Researcher: A glutamate flanked by glycines, with a tyrosine just beyond each, is the only acidic residue at this site on an HTH arsR-type domain-containing protein. The binder is a nanobody, and both chains are numbered sequentially, without antibody numbering.

Target: MLEALFGNSTIEKILFTLLVYGEGYALGIAKTFNAPVNRIQQQLRRLENGGIVASRLIGKVRIYSLNPRYPFLKELQAFLTKAYEFIPEKEKEAYYRKRTRPRRAGKPL

Starting nanobody: QVQLQESGGGLVQAGGSLRLSCAVSGISVSEAIMYWYRQAPGKQRELVAIIFFHGDEIYADSAKGRFTISRDNTKNTVYLQMDNLKPEDTAVYYCNAREMGKRYWGQGTQVTVSS

Structure prediction before any mutation:
């Protein structure tokens, strides 16, 4: 979807994961996409070096999120949110298990 | 809209156990990242445990081996089982949820561990 803009599909997957869930970690993202964890780690470090994501160590696990100090954070989130609308519903269900459309108030799942 | 309500705190002797509950409405606990934090008097709020949407659990060093985060999706509730409690665990414990970049906090529940 955004490979031409970002240079690879791994960056796209990371950024959508952090958009949808707010936080993520390399092994969890690798499990979701059935991807090599080393590849995920490399791209997370690239994004952190560029100031787009930030991390913290919790126990033995490094947790990443979109960087609140990134100058274009609001614009990035708005862009990713719009792009997310065009992800096929089957892909959303497979990788991003969170609903992106409001349910009617009061209706159970 | 989103509401988190903690319960289960209280006074317990060292070595004892408590189970905290966080009842959640407005979001599904199975589709969010759920957290337990705690704050002792005069100290900064600190993370205790995380449970991710697919069930993975992450613990701060202070909680590892003694505390267990879990959830019940049918009750839309998150738990913190705290075993072998120490006086250093005395704090207000907060439930927190993260959804689409927003954070939602409960009011907290007091845990007091006497020696």
């Amino acid at each position: 979807m955004l490979e031409a803009l970002f240079g690879n599909s791994t960056i796209e997957k990371i950024l959508f994961t952090l958009l949808v869930y707010g936080e993520g970690y390399a092994l969890g993202i690798a499990k979701t996409f059935n991807a090599p964890v080393n590849r995920i780690q490399q791209q997370l470090r690239r994004l952190e070096n560029g100031g787009i994501v930030a991390s913290r160590l919790i126990g033995k696990v490094r947790i990443y999120s979109l960087n609140p100090r990134y100058p274009f954070l609001k614009e990035l989130q708005a862009f990713l949110t719009k792009a997310y609308e065009f992800i096929p519903e089957k892909e959303k269900e497979a990788y991003y298990r969170k609903r992106t459309r409001p349910r009617r108030a009061g209706k159970p799942l | 809209q989103v509401q988190l309500q903690e319960s289960g705190g209280g006074l317990v002797q060292a070595g004892g156990s408590l189970r905290l509950s966080c009842a959640v409405s407005g979001i599904s606990v199975s589709e969010a990242i759920m957290y337990w934090y705690r704050q002792a008097p005069g100290k900064q709020r600190e993370l205790v445990a995380i449970i991710f949407f697919h069930g993975d659990e992450i613990y701060a060093d202070s909680a590892k081996g003694r505390f267990t985060i879990s959830r019940d999706n049918t009750k839309n509730t998150v738990y913190l089982q705290m075993d072998n409690l120490k006086p250093e665990d005395t704090a207000v414990y907060y439930c927190n949820a993260r959804e689409m970049g927003k954070r939602y906090w409960g009011q907290g529940t007091q845990v007091t561990v006497s020696s």

Modeller: Every structure and binding effect we discuss is a computed prediction, not a measurement. That glutamate is the target's Glu23, in a loop between a helix carrying Leu19, Val20 and Tyr21 and the loop's own Tyr25. Nearby strands present Ile58, Val61 and Ile63. Each step makes replacements in the nanobody and is compared with the working design, the best so far.

Researcher: What happens with Tyr35Arg in CDR1 and Phe52Val in CDR2?

Modeller: They are predicted to destabilize the complex greatly. Tyr35 originally hydrogen-bonds to target Glu23, while Phe52 rests against target Tyr25 and Ile63. The variant has no reliable pose, so whether arginine could pair with the glutamate is unknown.

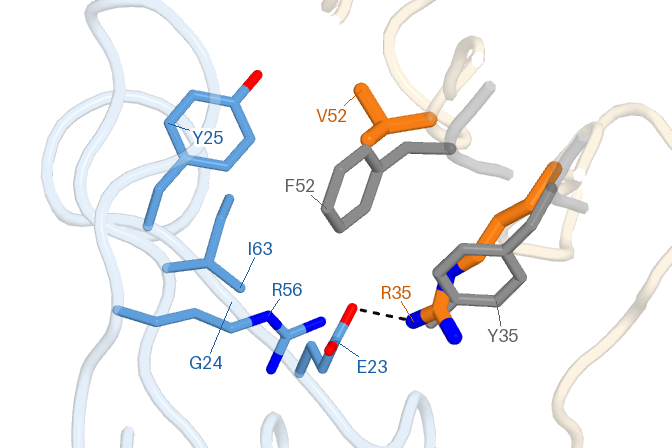
Tyr35Arg and Phe52Val near target Glu23, Tyr25 and Ile63, with old side chains gray, new ones orange and target residues blue. In every panel, a dashed line is a polar contact in that particular model; a bond that most other predictions lack is treated as absent in the text.

Researcher: And Ile50Leu in CDR2 with Gly101Asn in CDR3?

Modeller: The pair is predicted to be neutral and is not kept. Leucine grazes target Ile58 just as isoleucine does. Glycine brushes target Leu19, and asparagine adds only faint contact with Gly22 and Gln77.

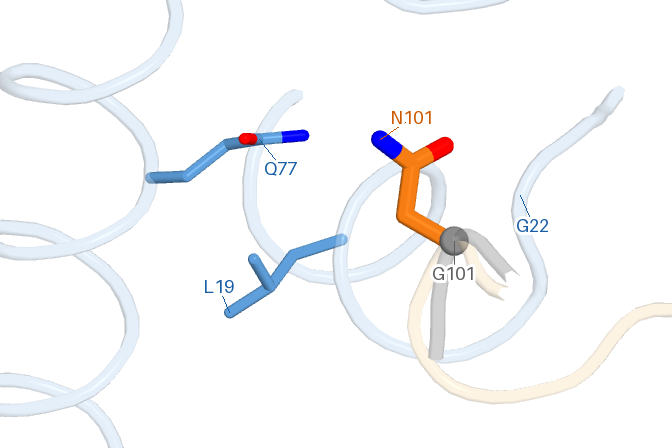
Gly101Asn with target Leu19, Gly22 and Gln77.

Researcher: What about Glu31Arg and Tyr35Pro, both in CDR1?

Modeller: These are expected to hurt, and the binder's placement becomes uncertain. Glu31 starts against target Lys98, where a positive charge may be unwelcome. Proline cannot supply the tyrosine's hydrogen bond to target Glu23 and may also strain the backbone.

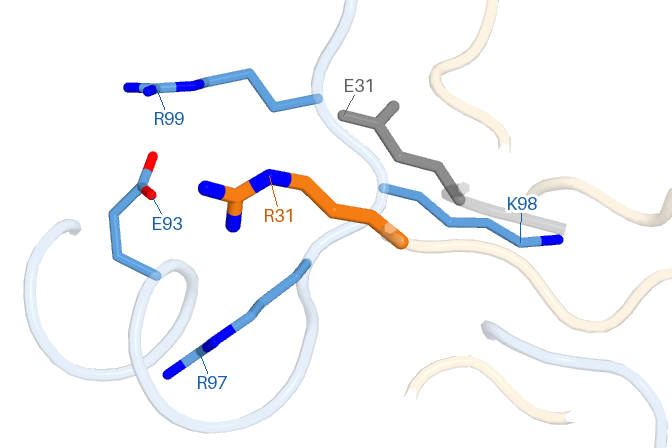
Glu31Arg with target Glu93, Arg97, Lys98 and Arg99.

Researcher: How do Arg98Lys and Glu99Arg fare in CDR3?

Modeller: They rank about level, so the working design stays. Lysine meets target Gly22 as arginine does. Glu99 has no lasting contact, whereas the new arginine hydrogen-bonds to the backbone of target Tyr96. It also approaches target Arg97, and repulsion may offset that bond.

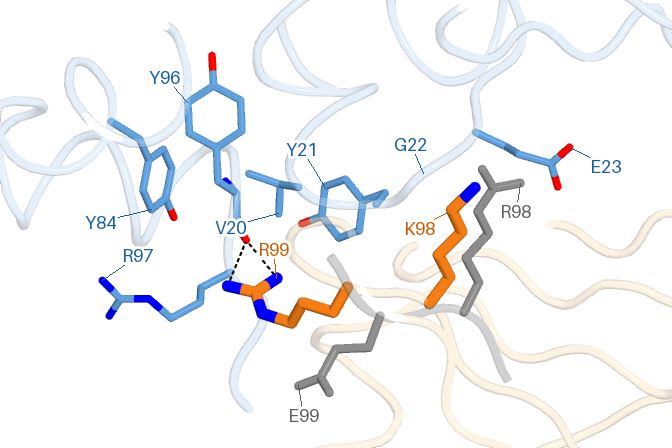
Arg98Lys and Glu99Arg with target Gly22, Tyr96 and Arg97.

Researcher: What does Tyr35Phe do alongside Tyr59Gln in CDR2?

Modeller: The design ranks far worse, with no dependable pose. Phenylalanine keeps the ring but lacks the hydroxyl that bonds to target Glu23. Since Tyr59 only skims target Ile58 and Gly59, I suspect the hydroxyl, though the two replacements are not separated.

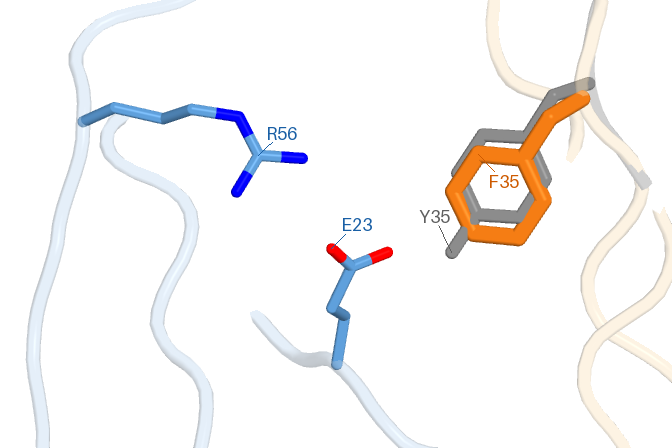
Tyr35Phe with target Glu23 and Arg56.

Researcher: And Glu31Leu with Asp56Asn in CDR2?

Modeller: That combination is predicted to be deleterious. It removes the negative charge beside target Lys98 and Asp56's salt bridge to target Lys31. Asp56 also hydrogen-bonds to target Tyr25, but the new pose is too uncertain to show what survives.

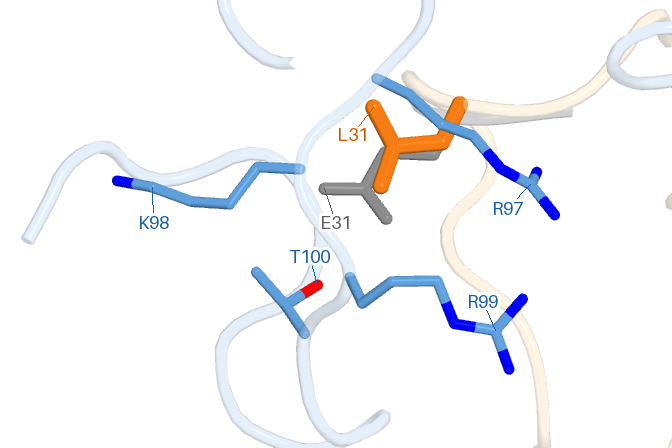
Glu31Leu with target Arg97, Lys98 and Arg99.

Researcher: What about Ile33Leu in CDR1 with Gly101Thr?

Modeller: They are expected neither to help nor to hurt, and are set aside. Leucine preserves isoleucine's contact with target Tyr21 and Glu23, as suits a similar side chain. Threonine reaches target Gln77 without an evident payoff.

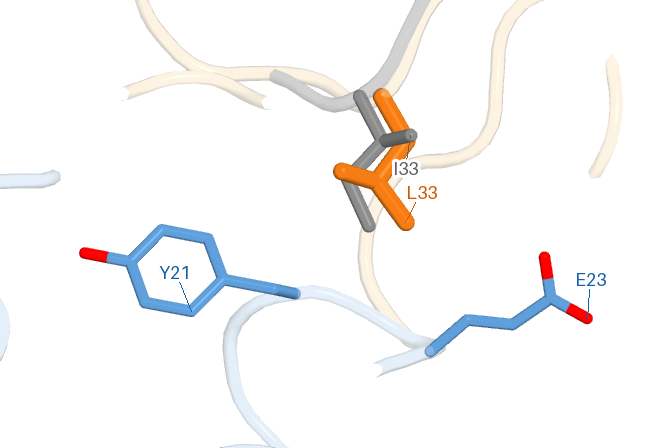
Ile33Leu with target Tyr21 and Glu23.

Researcher: How about Phe52Leu and Glu99Ala?

Modeller: These rank worse. Leucine keeps target Tyr25 but loses Ile63, while position 99 stays disengaged. The binder shifts, bringing its His54 into a hydrogen bond with target Thr32 and pulling its Ile58 off target Tyr25 and Ile58. The larger phenylalanine ring may help seat CDR2.

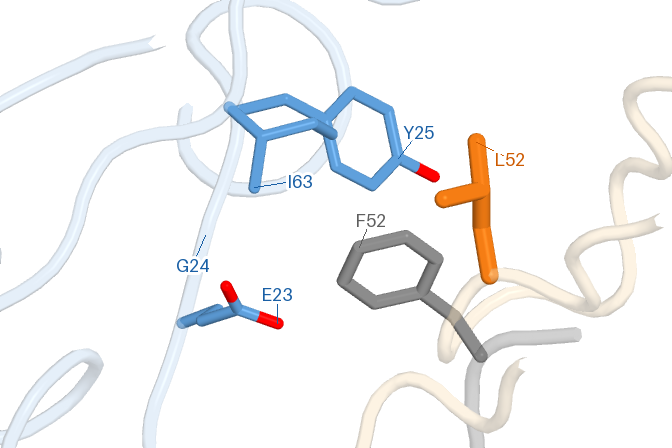
Phe52Leu with target Glu23, Tyr25 and Ile63.

Researcher: What comes of Arg98Tyr with Glu99Arg?

Modeller: They are predicted to stabilize the complex, and both enter the working design. Tyrosine extends the contact from target Gly22 to Val20 and Tyr21. Arg99 again bonds to the target's Tyr96 backbone, and binder Arg103 no longer sits near the like charge of target Arg56. This differs from the neutral Arg98Lys variant only at 98, which points to the tyrosine, probably because its ring covers more of the helix end.

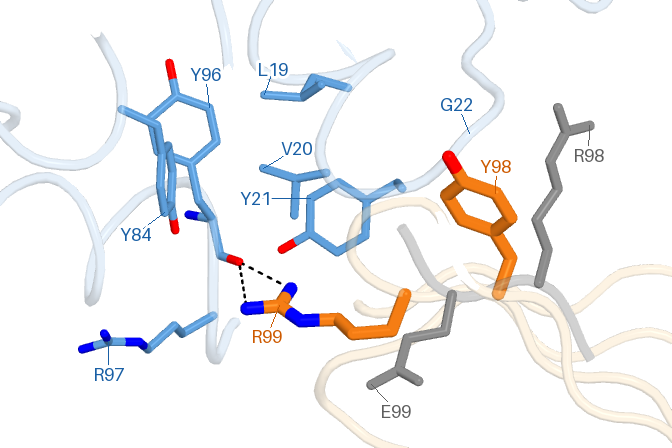
Arg98Tyr and Glu99Arg with target Val20, Tyr21, Gly22 and Tyr96.

Researcher: And Arg99Ile with Met100Tyr, also in CDR3?

Modeller: They are expected to hurt badly. Isoleucine gives up the bond to target Tyr96. Met100 lies against target Val20 and Tyr84 and forms a backbone-to-backbone hydrogen bond with Val20, but tyrosine moves to target Thr100 instead. The pose shifts and binder Tyr98 loses Val20, although binder Arg103 gains a salt bridge to Glu23. The ring may not fit where flexible methionine does.

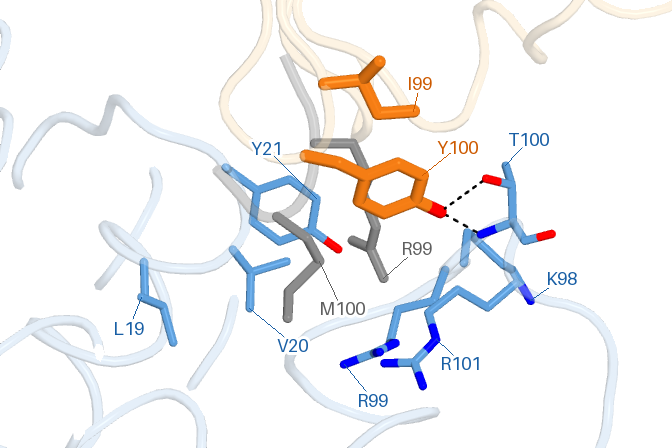
Met100Tyr and Arg99Ile with target Val20, Tyr21 and Thr100.

Researcher: What about Tyr98His and Met100Val?

Modeller: The result ranks worse. Histidine hydrogen-bonds to the backbone of target Tyr21 and Gly22 but loses Val20. Valine retains methionine's partners, and binder Phe53 and Gly101 gain contacts with target Lys98 and Leu19, respectively. Smaller side chains may bury less surface, but the contacts give no clear explanation.

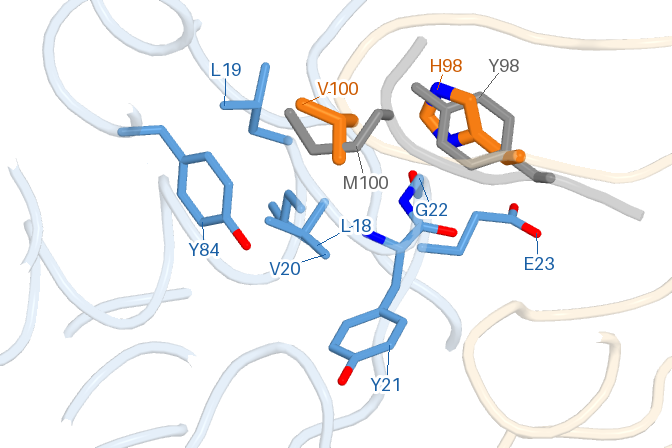
Tyr98His and Met100Val with target Val20, Tyr21, Gly22 and Tyr84.

Researcher: How do Glu31Phe and Tyr35Asn do?

Modeller: They are predicted to destabilize the complex. Glu31 lies beside target Arg97 and Lys98, while phenylalanine meets target Arg97 and Arg99 with no complementary charge. Asparagine hardly reaches target Glu23, so that hydrogen bond disappears. A new backbone bond from binder Gly101 to target Leu19 apparently does not compensate.

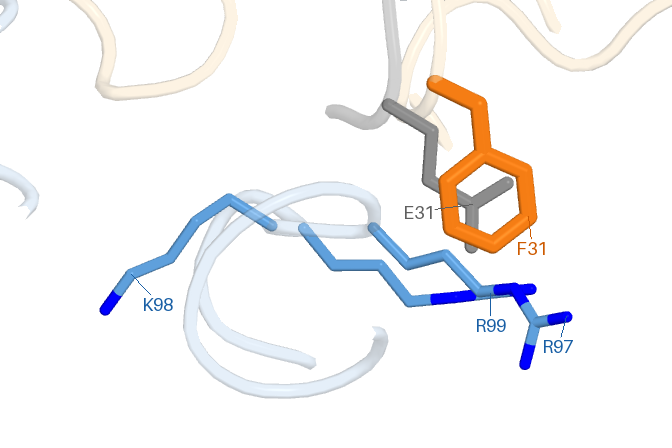
Glu31Phe with target Arg97, Lys98 and Arg99.

Researcher: And Asp56Phe with Gly101Leu?

Modeller: They are predicted to be strongly beneficial, and both are carried forward. Phenylalanine gives up the salt bridge to target Lys31 and the hydrogen bond to Tyr25, but settles against Tyr25 and Val61. Leucine turns glycine's glancing touch into firm contact with target Leu19 and Gln77. Both plausibly bury more nonpolar surface, though neither can take the credit alone.

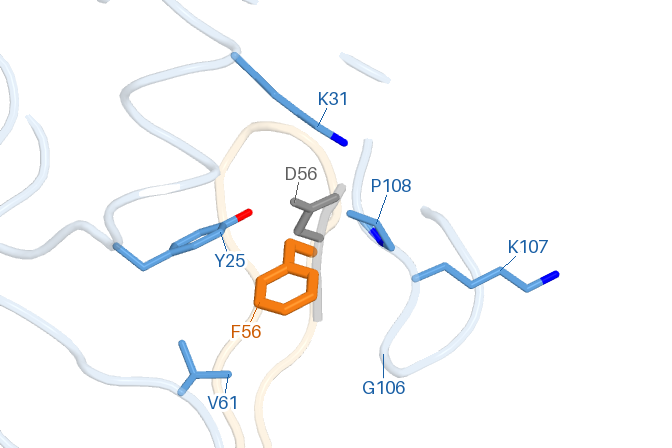
Asp56Phe with target Tyr25, Lys31 and Val61.

Researcher: What happens with Tyr35Asp and His54Asp?

Modeller: These are expected to hurt. Asp35 puts a negative charge beside target Glu23, where tyrosine offers a hydrogen bond. In CDR2, Asp54 hydrogen-bonds to target Tyr25, which histidine leans against, and binder Phe52 gains target Gly24. The lost bond and the repulsion likely outweigh those gains.

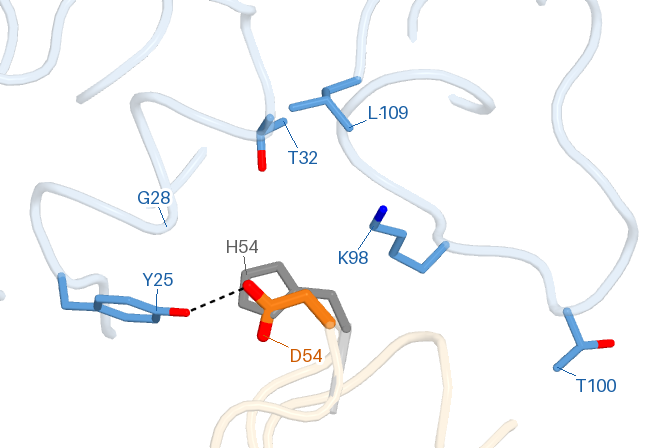
His54Asp with target Tyr25, Gly28 and Thr32.

Researcher: What about Phe56Met and Ile58Arg in CDR2?

Modeller: The pair is predicted to be deleterious. Methionine keeps target Tyr25 but loses Val61. Arginine keeps target Ile58 and Val61 but loses Ile63, and it brings a charge to a hydrophobic patch. Poorer coverage of those strands is a reasonable explanation.

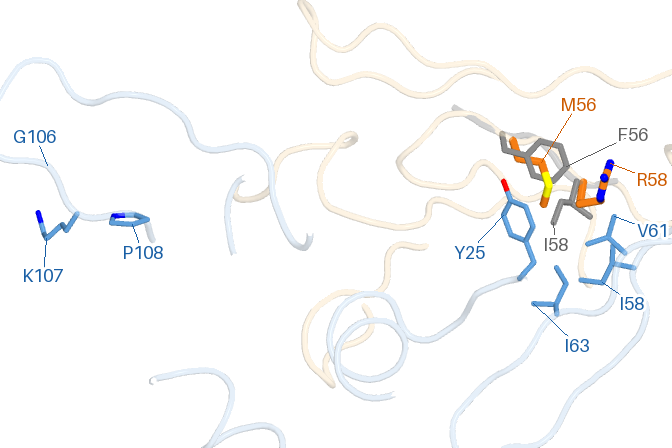
Ile58Arg and Phe56Met with target Tyr25, Ile58, Val61 and Ile63.

Researcher: And Ile33Asn with Phe53His in CDR2?

Modeller: They rank better and join the working design. Isoleucine simply rests against target Tyr21 and Glu23, whereas asparagine hydrogen-bonds to their backbone. Histidine keeps phenylalanine's contact with Tyr21. Satisfying the loop's polar backbone may explain the gain, but histidine could contribute too.

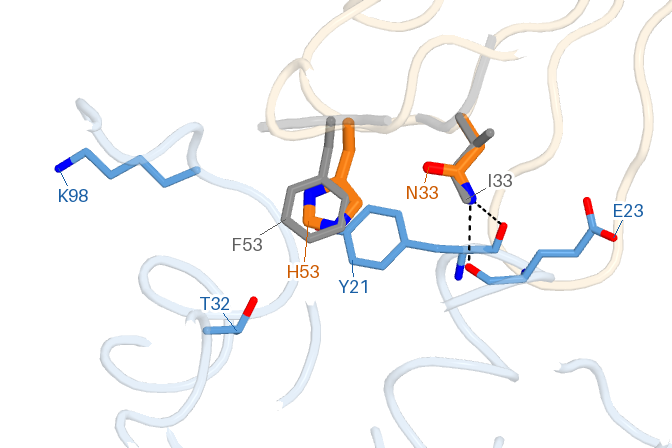
Ile33Asn and Phe53His with target Tyr21 and Glu23.

Researcher: How do Arg99Asp and Leu101Trp fare?

Modeller: They rank worse. Aspartate trades the bond to target Tyr96 for a salt bridge with Arg97. Tryptophan keeps target Leu19 and swaps Gln77 for a hydrogen bond to Thr81. Binder Met100 gains target Arg97 as binder Glu31 loses it, and binder Arg103 pairs with Glu23. These contacts look attractive and do not explain the decline.

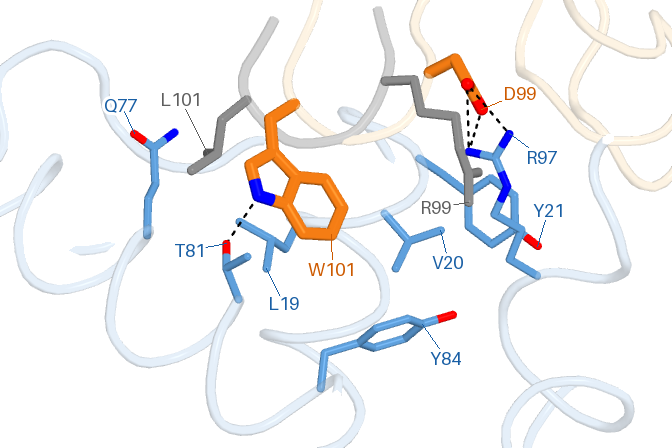
Leu101Trp and Arg99Asp with target Leu19, Gln77, Thr81 and Arg97.

Researcher: Which design comes out best overall?

Modeller: The one carrying Ile33Asn, Phe53His, Asp56Phe, Arg98Tyr, Glu99Arg and Gly101Leu. It ranks far better than the start and its interface is confidently predicted, though real binding remains unknown.

Final nanobody: QVQLQESGGGLVQAGGSLRLSCAVSGISVSEANMYWYRQAPGKQRELVAIIFHHGFEIYADSAKGRFTISRDNTKNTVYLQMDNLKPEDTAVYYCNAYRMLKRYWGQGTQVTVSS

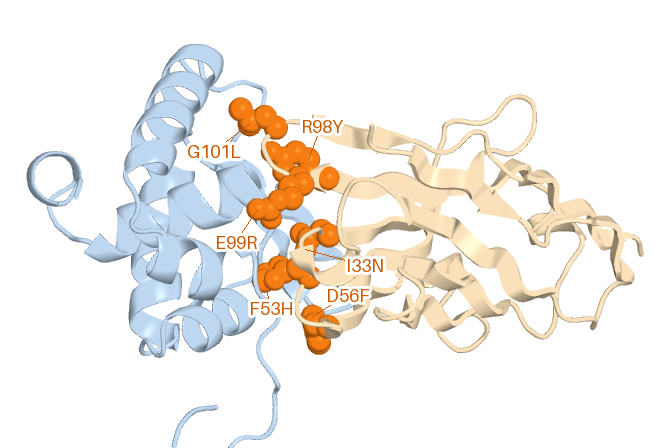
The final complex, with the target pale blue, the binder pale orange and side chains that differ from the start as orange spheres.

Researcher: So what does this target want from a binder?

Modeller: The predictions favor hydrogen bonds at its Glu23 loop, with nonpolar contact on either side. At the loop, they favor binder Tyr35 for the glutamate and Asn33 for the backbone. On one side, binder Phe52, Phe56 and Ile58 cover target Tyr25 and the hydrophobic strands. On the other, binder Tyr98, Met100 and Leu101 cover the helix from target Leu19 to Tyr21, while Arg99 reaches the target's Tyr96 backbone.

Most of these preferences are inferred from paired replacements. With that caution, the predictions argue against replacing Tyr35 or Glu31, shrinking the rings at 52, 56 or 98, charging position 58, or putting bulky aromatics at 100 or 101. A new salt bridge is no assurance of better predicted binding, and giving one up can be worthwhile when nonpolar contact grows.